# Design review: an antibody Fv against a DUF6194 domain-containing protein

The surface that this Fv covered on its target, a DUF6194 domain-containing protein, consisted mostly of loops, with helix and strand residues alongside. Structures and binding effects alike were a prediction model's estimates, and none was measured.

Target sequence: MNEESIRRFIASEFAGVDADIGSKEAGSPEIAWRDTFFIYDPQRNLEGSRRFPFATIVTKDYGDFDDKSNLNRPEVFRLNIGVSKETYRSLFPDEAEHDFTALDVLLPHPVYGPNHWVCVLNPSETTFEKLKPLLTEAYRIAVRRFESRASSRE

Starting design: VH: QVQLRESGPGLVKPSQTLSLTCTVSGDDDDNSVSYWNWIRQRPGRGLEWIGYIARDGSTDYNPSLRSRIAISLETAKNQLSLRLSSVSAADTAIYYCARREGNWMKVDKPGGFAFWGQGTLVTVSS VL: DIQMTQSPSSLSASVGDRVTITCRASHNIYSYLNWYQQKPGKAPKLLIYAASNLQSGVPSRFSGSGSRTDFTLTISSLQPEDFAAYYCQQGFSKRVTFGQGTRLEIK

Structure prediction before any mutation:
């Protein structure tokens, strides 16, 4: 799977998704250029912190905040997915050491693992099939969060 | 809305340990990454970062102070603490706790301190 | 560590003036530069985040620009309440660093 095929899958499978690709033309911060943010924004009118992604594709290390995957290698990208606490605990029940640089391996997110994010570097088609249920869950969480905010003041 | 309040003794003797507490209220961050920081300001000087603690207990400290700092988090009491050992007059300052929002992965990220405590003056004097 | 060099260290200006304060980073911090205002006896107040984004409740006369290593805070028409200290801060690294500050005084 490459970045474009992942973007096409998510955009076709999940309604109301804005696949926001960072660029100079879009006014995105330079560090986010070429990165993709998948946001549930069915009316394309969310602003600021309300534009929170349920999945991302990142193509470079982010300073010392997010540098354990060595994303500065040519042609390497990381698909990140925000799952439920229950799903995360099922996938990673033990405190194990991980090689965060490994390709095609489902891993805790090196920074956002404590917030139940998972990731895969350069997923194969076989691995991506296993990620589809995780993407569906992440999407459903984002939809529920959106609907909760629309119906009440927090 | 997140609110922060520092507390602790205003006077500490040289060579003793400075110990401060920051009480956090109004925090709801199930899906965010937050870094709680200690920052100080010596009289007539600029802002000096001391260190942070994250929700998972991970820490990092200003290299110039690292050997003397311990920051801890007690989630049951919604409190973080600072211990600075072997103090001298150079440690006289206003001490702030501040919350740094998570990294740029959130669209409106990154690394700014939008929430500060009022600050507490600590004087190191014999 | 990322060093932040702020200029000038002090500045005198009149109400209505356009004021600029600059900040230079020793490393590429992309756009992750924040600006703060601090009045005597008060905690710092976030003005600008990510180089150019106005924090909620900050007047539109404040603006920020720049990327990579060179950044500018601009006050387009100075008001009496703007006389304060101003600090830049890099938000790129977990190990935070501040500029040394700029005192803006009334002329």
């Amino acid at each position: 799977m490459n970045e474009e095929s992942i973007r096409r899958f998510i955009a076709s499978e999940f309604a109301g998704v804005d696949a926001d690709i960072g660029s100079k033309e879009a006014g995105s911060p330079e560090i986010a250029w070429r990165d993709t943010f998948f946001i549930y924004d069915p009316q394309r009118n969310l602003e600021g912190s309300r534009r929170f992604p349920f999945a991302t594709i990142v193509t470079k290390d982010y300073g010392d905040f997010d540098d354990k995957s060595n994303l500065n290698r040519p042609e390497v990208f990381r698909l990140n997915i925000g799952v439920s606490k229950e799903t995360y605990r099922s996938l990673f029940p033990d405190e194990a050491e991980h090689d965060f640089t490994a390709l095609d391996v489902l891993l805790p997110h090196p920074v956002y693992g404590p917030n139940h994010w998972v990731c895969v570097l350069n997923p194969s088609e076989t691995t991506f099939e296993k990620l589809k249920p995780l993407l569906t869950e992440a999407y459903r969480i984002a939809v529920r969060r959106f609907e909760s905010r629309a119906s009440s003041r927090e | 809305q997140v609110q922060l309040r520092e507390s602790g003794p205003g006077l500490v003797k040289p060579s003793q340990t400075l110990s401060l507490t920051c009480t956090v209220s109004g925090d709801d961050d199930d899906n965010s990454v937050s870094y709680w920081n200690w920052i100080r300001q010596r009289p007539g000087r600029g802002l000096e970062w001391i260190g942070y603690i994250a929700r998972d207990g991970s820490t990092d400290y200003n290299p110039s102070l690292r050997s003397r700092i311990a920051i801890s988090l007690e989630t049951a009491k919604n409190q973080l603490s600072l211990r600075l050992s072997s103090v001298s007059a150079a440690d006289t300052a206003i001490y702030y706790c501040a919350r740094r929002e998570g990294n740029w992965m959130k669209v409106d990220k990154p690394g700014g301190f939008a929430f500060w405590g009022q600050g507490t003056l600590v004087t190191v004097s014999s | 560590d990322i060093q932040m060099t702020q200029s000038p260290s002090s500045l005198s200006a009149s109400v209505g003036d356009r004021v600029t304060i600059t900040c230079r980073a020793s490393h590429n911090i992309y756009s992750y530069l924040n600006w703060y205002q601090q009045k005597p006896g008060k905690a710092p107040k976030l003005l600008i985040y990510a180089a150019s984004n106005l924090q909620s409740g900050v007047p539109s006369r404040f603006s920020g620009s720049g990327s990579r290593t060179d950044f500018t805070l601009t006050i387009s028409s100075l008001q009496p309440e703007d006389f304060a200290a101003y600090y830049c801060q890099q938000g790129f690294s977990k190990r935070v660093t501040f500029g040394q500050g700029t005192r803006l005084e009334i002329k």

Numbering is sequential along each chain. At the start, VH lay against the target's Phe52, Phe65, Tyr112 and Trp117, while VL met its Glu30, Ile31 and Gly63 to Phe65. Each mutant was built on the current lead, initially the starting design, and compared with it.

## VH N103G and D108E

In CDR-H3, Asn103 grazed the target's Tyr112, and Asp108 rested on its Gly48. According to the structural model, the pair decreased binding. No reliable pose emerged, so neither mutation could be blamed individually.

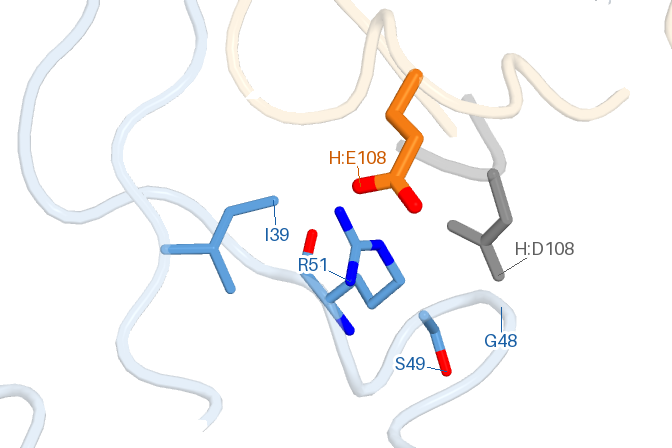
VH D108E is overlaid on the earlier pose near target Gly48, Ser49 and Arg51, with the old side chain gray, the new one orange and target residues blue. These views use one predicted model apiece and draw its polar contacts as dashes; the discussion ignores those that don't recur across predictions.

## VH N31R

Asn31, in CDR-H1, only brushed the target's Phe52, Asn115 and Arg145. The predicted call was enhanced binding, and the mutant became the current lead. The arginine lay against target Phe52 and Arg145. Its longer reach to the aromatic ring probably outweighed the nearby positive charge.

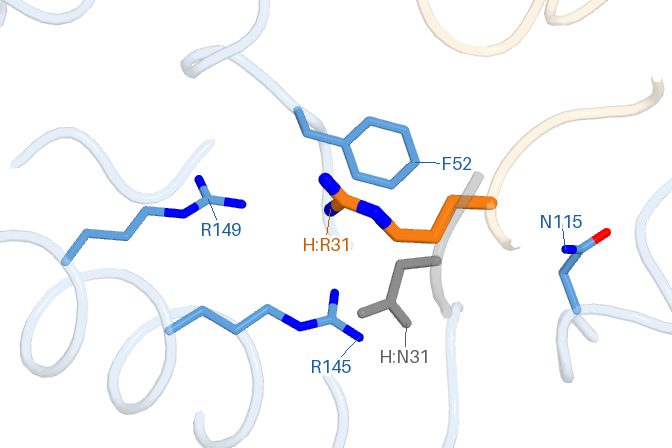
VH N31R is shown with target Phe52, Asn115, Arg145 and Arg149.

## VH G102I and VL S31E

VH Gly102 made a backbone hydrogen bond to target Tyr112, and VL Ser31 skimmed target Pro29. Modeled together, the mutations appeared to enhance binding, and both were carried forward.

The isoleucine packed against target Phe65, while the glutamate sat near the like-charged target Glu30. VH Met105 also gained contact with target Phe52 and Pro53, and VH Lys106 with target Ser49. Added nonpolar packing was a plausible cause, though neither mutation was tested alone.

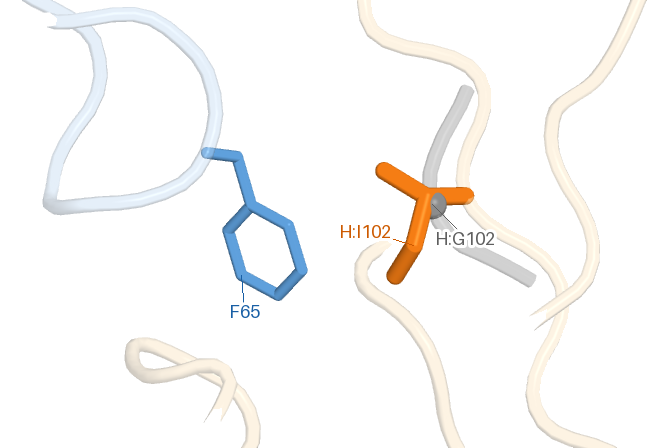
VH G102I is shown with target Phe65.

## VH R31L

Arg31 leaned on the target's Phe52 and Arg145, close to the positive charges of both Arg145 and Arg149. Leucine made predicted binding little different, so arginine stayed.

The leucine touched target Phe52, Tyr112, Asn115 and Trp117, and VL Phe92 reached target Ile31. However, VH Asp30 lost its backbone hydrogen bond to target Asn115, and VH Met105 left target Phe52. Gains and losses may have canceled.

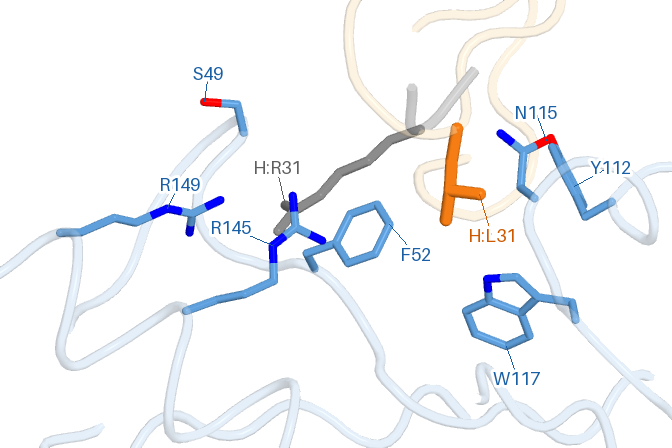
VH R31L is shown with target residues including Phe52, Tyr112, Asn115 and Trp117.

## VH K106I

Lys106, in CDR-H3, lay against the target's Ser49 and Phe52. The mutant's predicted affinity was higher than the current lead's, and it took over.

Isoleucine kept both contacts, and probably suited the phenyl ring better than a flexible, charged chain did. VH Arg31 also gained a hydrogen bond to the backbone of target Ser49, and its charge no longer sat close to target Arg145.

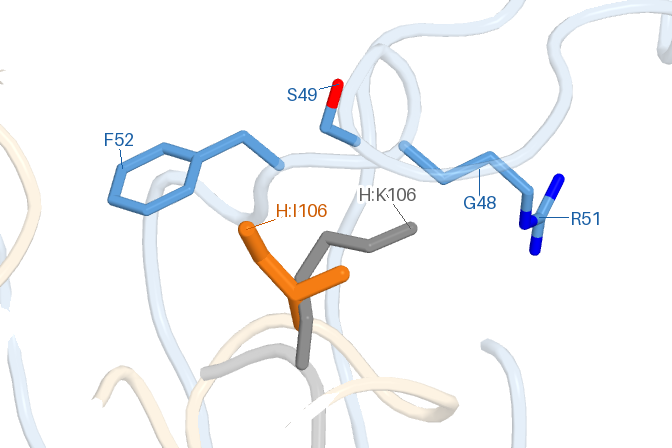
VH K106I is shown with target Gly48, Ser49, Arg51 and Phe52.

## VH K109L

Lys109, also in CDR-H3, had no consistent target contact. According to the structural model, leucine decreased binding, and it was dropped. It merely grazed target Ser49, which did not explain the loss.

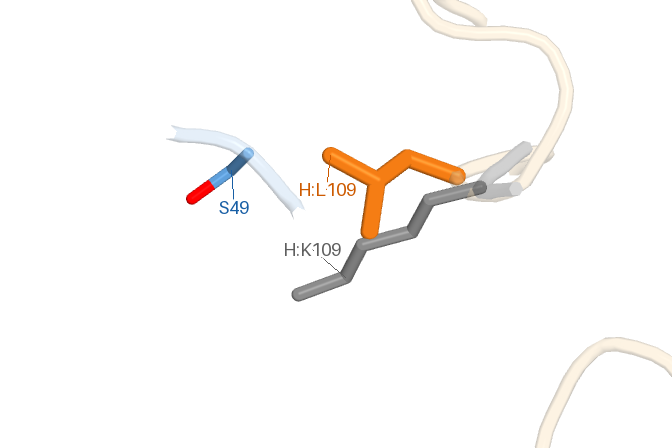
VH K109L is shown with target Ser49.

## VH N103F and VL K94Y

VH Asn103 lightly touched the target's Phe52 and Tyr112. VL Lys94, in CDR-L3, packed against target Asp64 and Phe65 and made a backbone hydrogen bond to the aspartate. The predicted call was sharply reduced binding.

The model could not place this mutant with confidence. Two new rings may have crowded the interface, or the lysine's charge may have been missed beside the acidic loop.

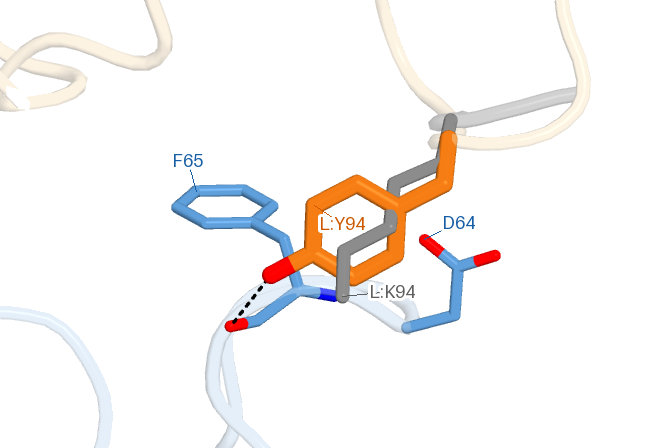
VL K94Y is shown with target Asp64 and Phe65.

## VH R31Y and D108L

Arg31 hydrogen-bonded to the backbone of target Ser49 and lay on target Phe52, near target Arg149. Asp108 just reached target Pro29. When modeled, the double mutant appeared to impair binding.

The tyrosine packed against target Phe52 and Arg145, and the leucine against target Pro29, Ile31, Ala32 and Tyr62. Losing the arginine's hydrogen bond or the aspartate's charge may have cost more than this packing returned.

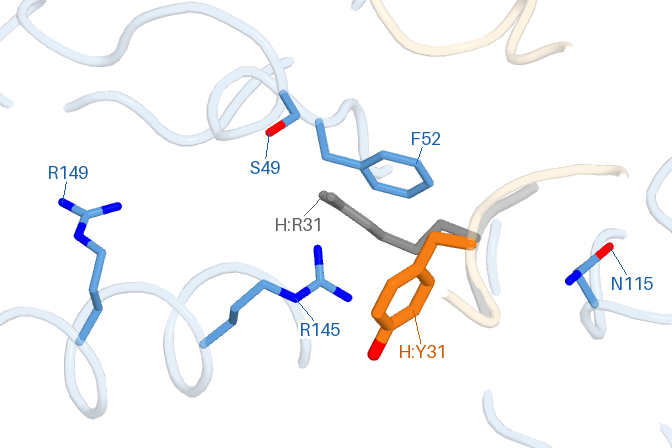
VH R31Y is shown with target Ser49, Phe52, Asn115, Arg145 and Arg149.

## VL E31K

Glu31, in CDR-L1, sat near the negative charge of target Glu30. Reversing its charge made no clear difference to predicted binding, and glutamate remained. The lysine settled against target Pro29 without forming a salt bridge, suggesting that charge mattered little here.

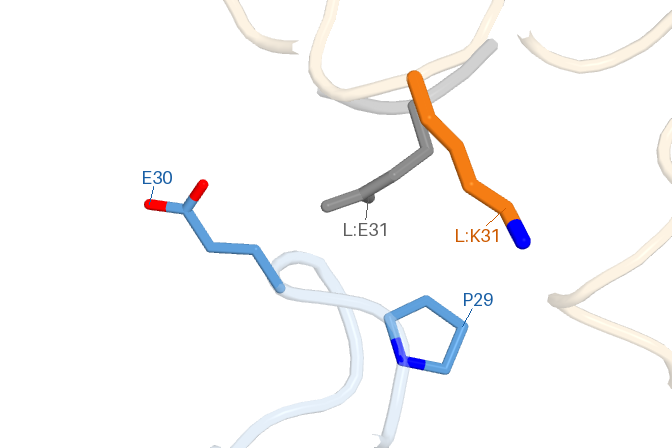
VL E31K is shown with target Pro29 and Glu30.

## VL S93H and R95I

In CDR-L3, Ser93 hydrogen-bonded to target Asp64, which Arg95 only brushed. Predicted affinity was lower than that of the current lead.

Histidine touched the aspartate without the hydrogen bond, and isoleucine remained peripheral. Either the lost bond or the lost positive charge could have been responsible.

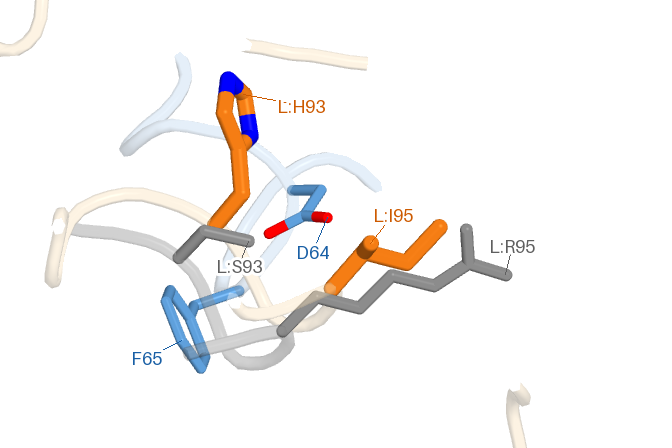
VL S93H and R95I are shown with target Asp64 and Phe65.

## VH R100A and V107D

In CDR-H3, Arg100 skimmed target Phe65, and Val107 nestled against target Pro29 and Phe37. According to the structural model, the pair greatly decreased binding.

No dependable pose was found. A carboxylate against nonpolar rings would probably be costly, although removing the arginine could also have unsettled the loop.

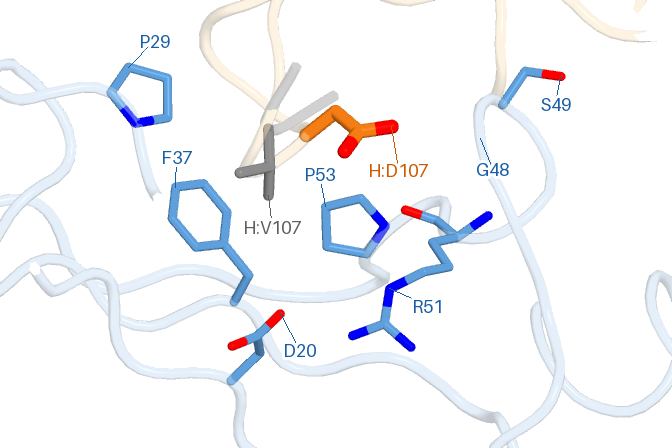
VH V107D is shown with target residues including Pro29, Phe37 and Pro53.

## VL R95K

Arg95 made only glancing contact with target Asp64. The predicted call was essentially unchanged binding, and arginine was retained. Lysine kept both the charge and the light contact, which likely made the two interchangeable.

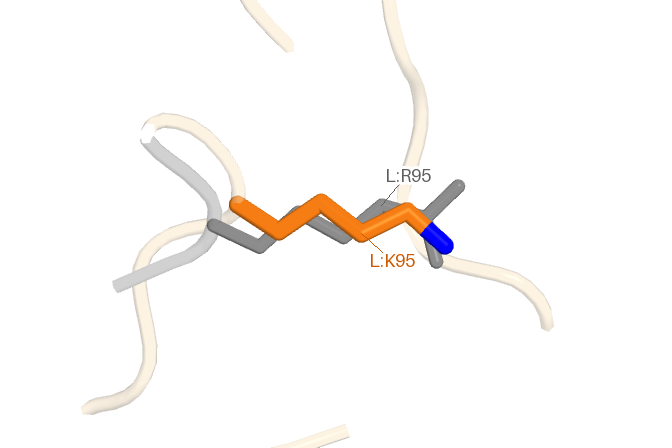
VL R95K is shown, with no target residue near enough to draw.

## VH W104Y and VL Y30R

VH Trp104 packed against the target's Ile31, Tyr62 and Phe65, with a backbone hydrogen bond to its Tyr112. VL Tyr30 covered target Glu30 and Ile31. In the model, the combination appeared to impair binding severely.

The pose became uncertain. Both mutations altered aromatic contacts around target Ile31 and may have undermined that patch, but their effects were not separated.

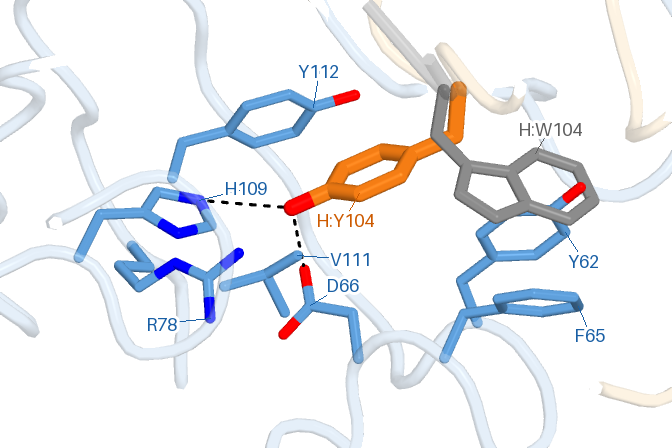
VH W104Y is shown with target residues including Tyr62, Phe65 and Tyr112.

## VH R31D

Arg31 still lay on target Phe52 and bonded to the backbone of target Ser49. Aspartate made predicted binding much weaker.

It held no lasting target contact, and VH Met105 traded target Phe52 for target Thr56. Although opposite in charge to the target's nearby arginines, aspartate was probably too short and polar to cover the phenyl ring as arginine and leucine had.

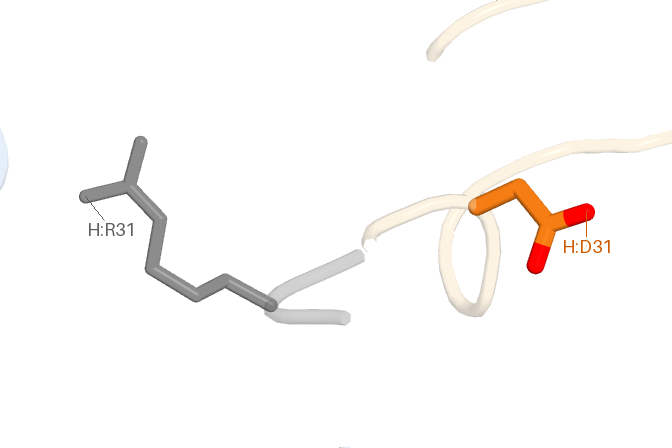
VH R31D is shown with the old binder laid onto the new pose and no target residue near enough to draw.

## VH P110G and VL Y32L

VH Pro110 had no regular target contact, while VL Tyr32 rested on target Ile31. Predicted affinity was higher than the current lead's, and both mutations were adopted.

Glycine stayed clear of the target, and leucine only grazed target Ile31, so direct contacts did not account for the gain. A more flexible CDR-H3 or relief of crowding were possibilities.

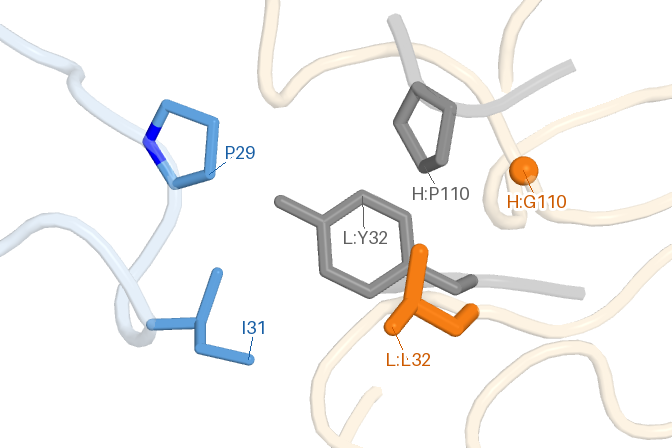
VL Y32L and VH P110G are shown with target Pro29 and Ile31.

## VH D30E and K109L

Asp30, in CDR-H1, made a backbone hydrogen bond to target Asn115, and Lys109 remained off the interface. According to the structural model, the pair decreased binding.

Glutamate kept the bond, and leucine found no stable contact. VL Lys94 gained a hydrogen bond to the backbone of target Asp64, but VH Ser32 lost its bond to target Asn115 and VL Phe92 left target Ile31. K109L had already been unfavorable alone, so D30E was not necessarily at fault.

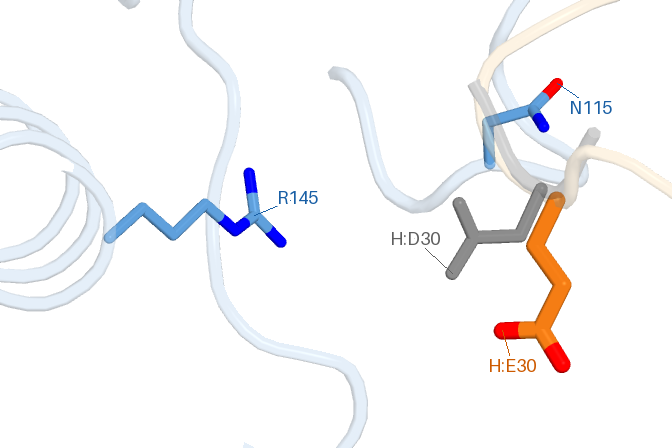
VH D30E is shown with target Asn115 and Arg145.

## The final design

The best design carried VH N31R, G102I, K106I and P110G with VL S31E and Y32L. It was predicted to bind far better than the starting design, through a confidently modeled interface.

Final design: VH: QVQLRESGPGLVKPSQTLSLTCTVSGDDDDRSVSYWNWIRQRPGRGLEWIGYIARDGSTDYNPSLRSRIAISLETAKNQLSLRLSSVSAADTAIYYCARREINWMIVDKGGGFAFWGQGTLVTVSS VL: DIQMTQSPSSLSASVGDRVTITCRASHNIYELLNWYQQKPGKAPKLLIYAASNLQSGVPSRFSGSGSRTDFTLTISSLQPEDFAAYYCQQGFSKRVTFGQGTRLEIK

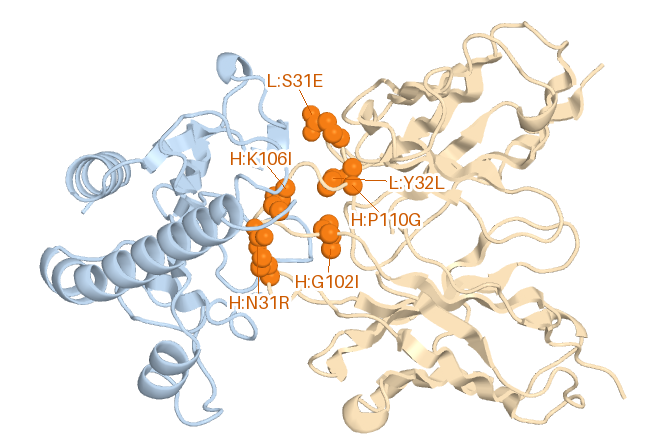
The final complex is shown with the target pale blue, the binder pale orange and the side chains changed from the start as orange spheres.

## What the predictions favored on this target

The predictions favored a nonpolar CDR-H3 over the target's aromatic residues. VH Ile102 met target Phe65, and VH Trp104 spanned target Ile31, Tyr62, Phe65 and Tyr112. VH Met105 and Ile106 covered target Phe52, while VH Val107 faced target Pro29 and Phe37. Of these positions, only 106 was tested alone, and it preferred isoleucine to lysine. VH position 31 favored a side chain able to pack on target Phe52, with arginine and leucine comparable when tested.

Polar contacts framed this core. VH Asp30 and Ser32 made backbone hydrogen bonds to target Asn115, VL Ser93 and Lys94 engaged target Asp64, and the VL framework's Arg68 formed a salt bridge with target Glu30, beside VL Tyr30. VL position 31 tolerated either charge, and VL position 95 either arginine or lysine.

The clearest mutations to avoid were VH R31D and K109L. Replacing VH Asn103, Trp104, Val107 or Asp108, or VL Tyr30, Ser93 or Lys94, also looked risky, although that evidence came only from double mutants. Neither extra packing nor an opposite charge nearby was enough to guarantee better predicted binding.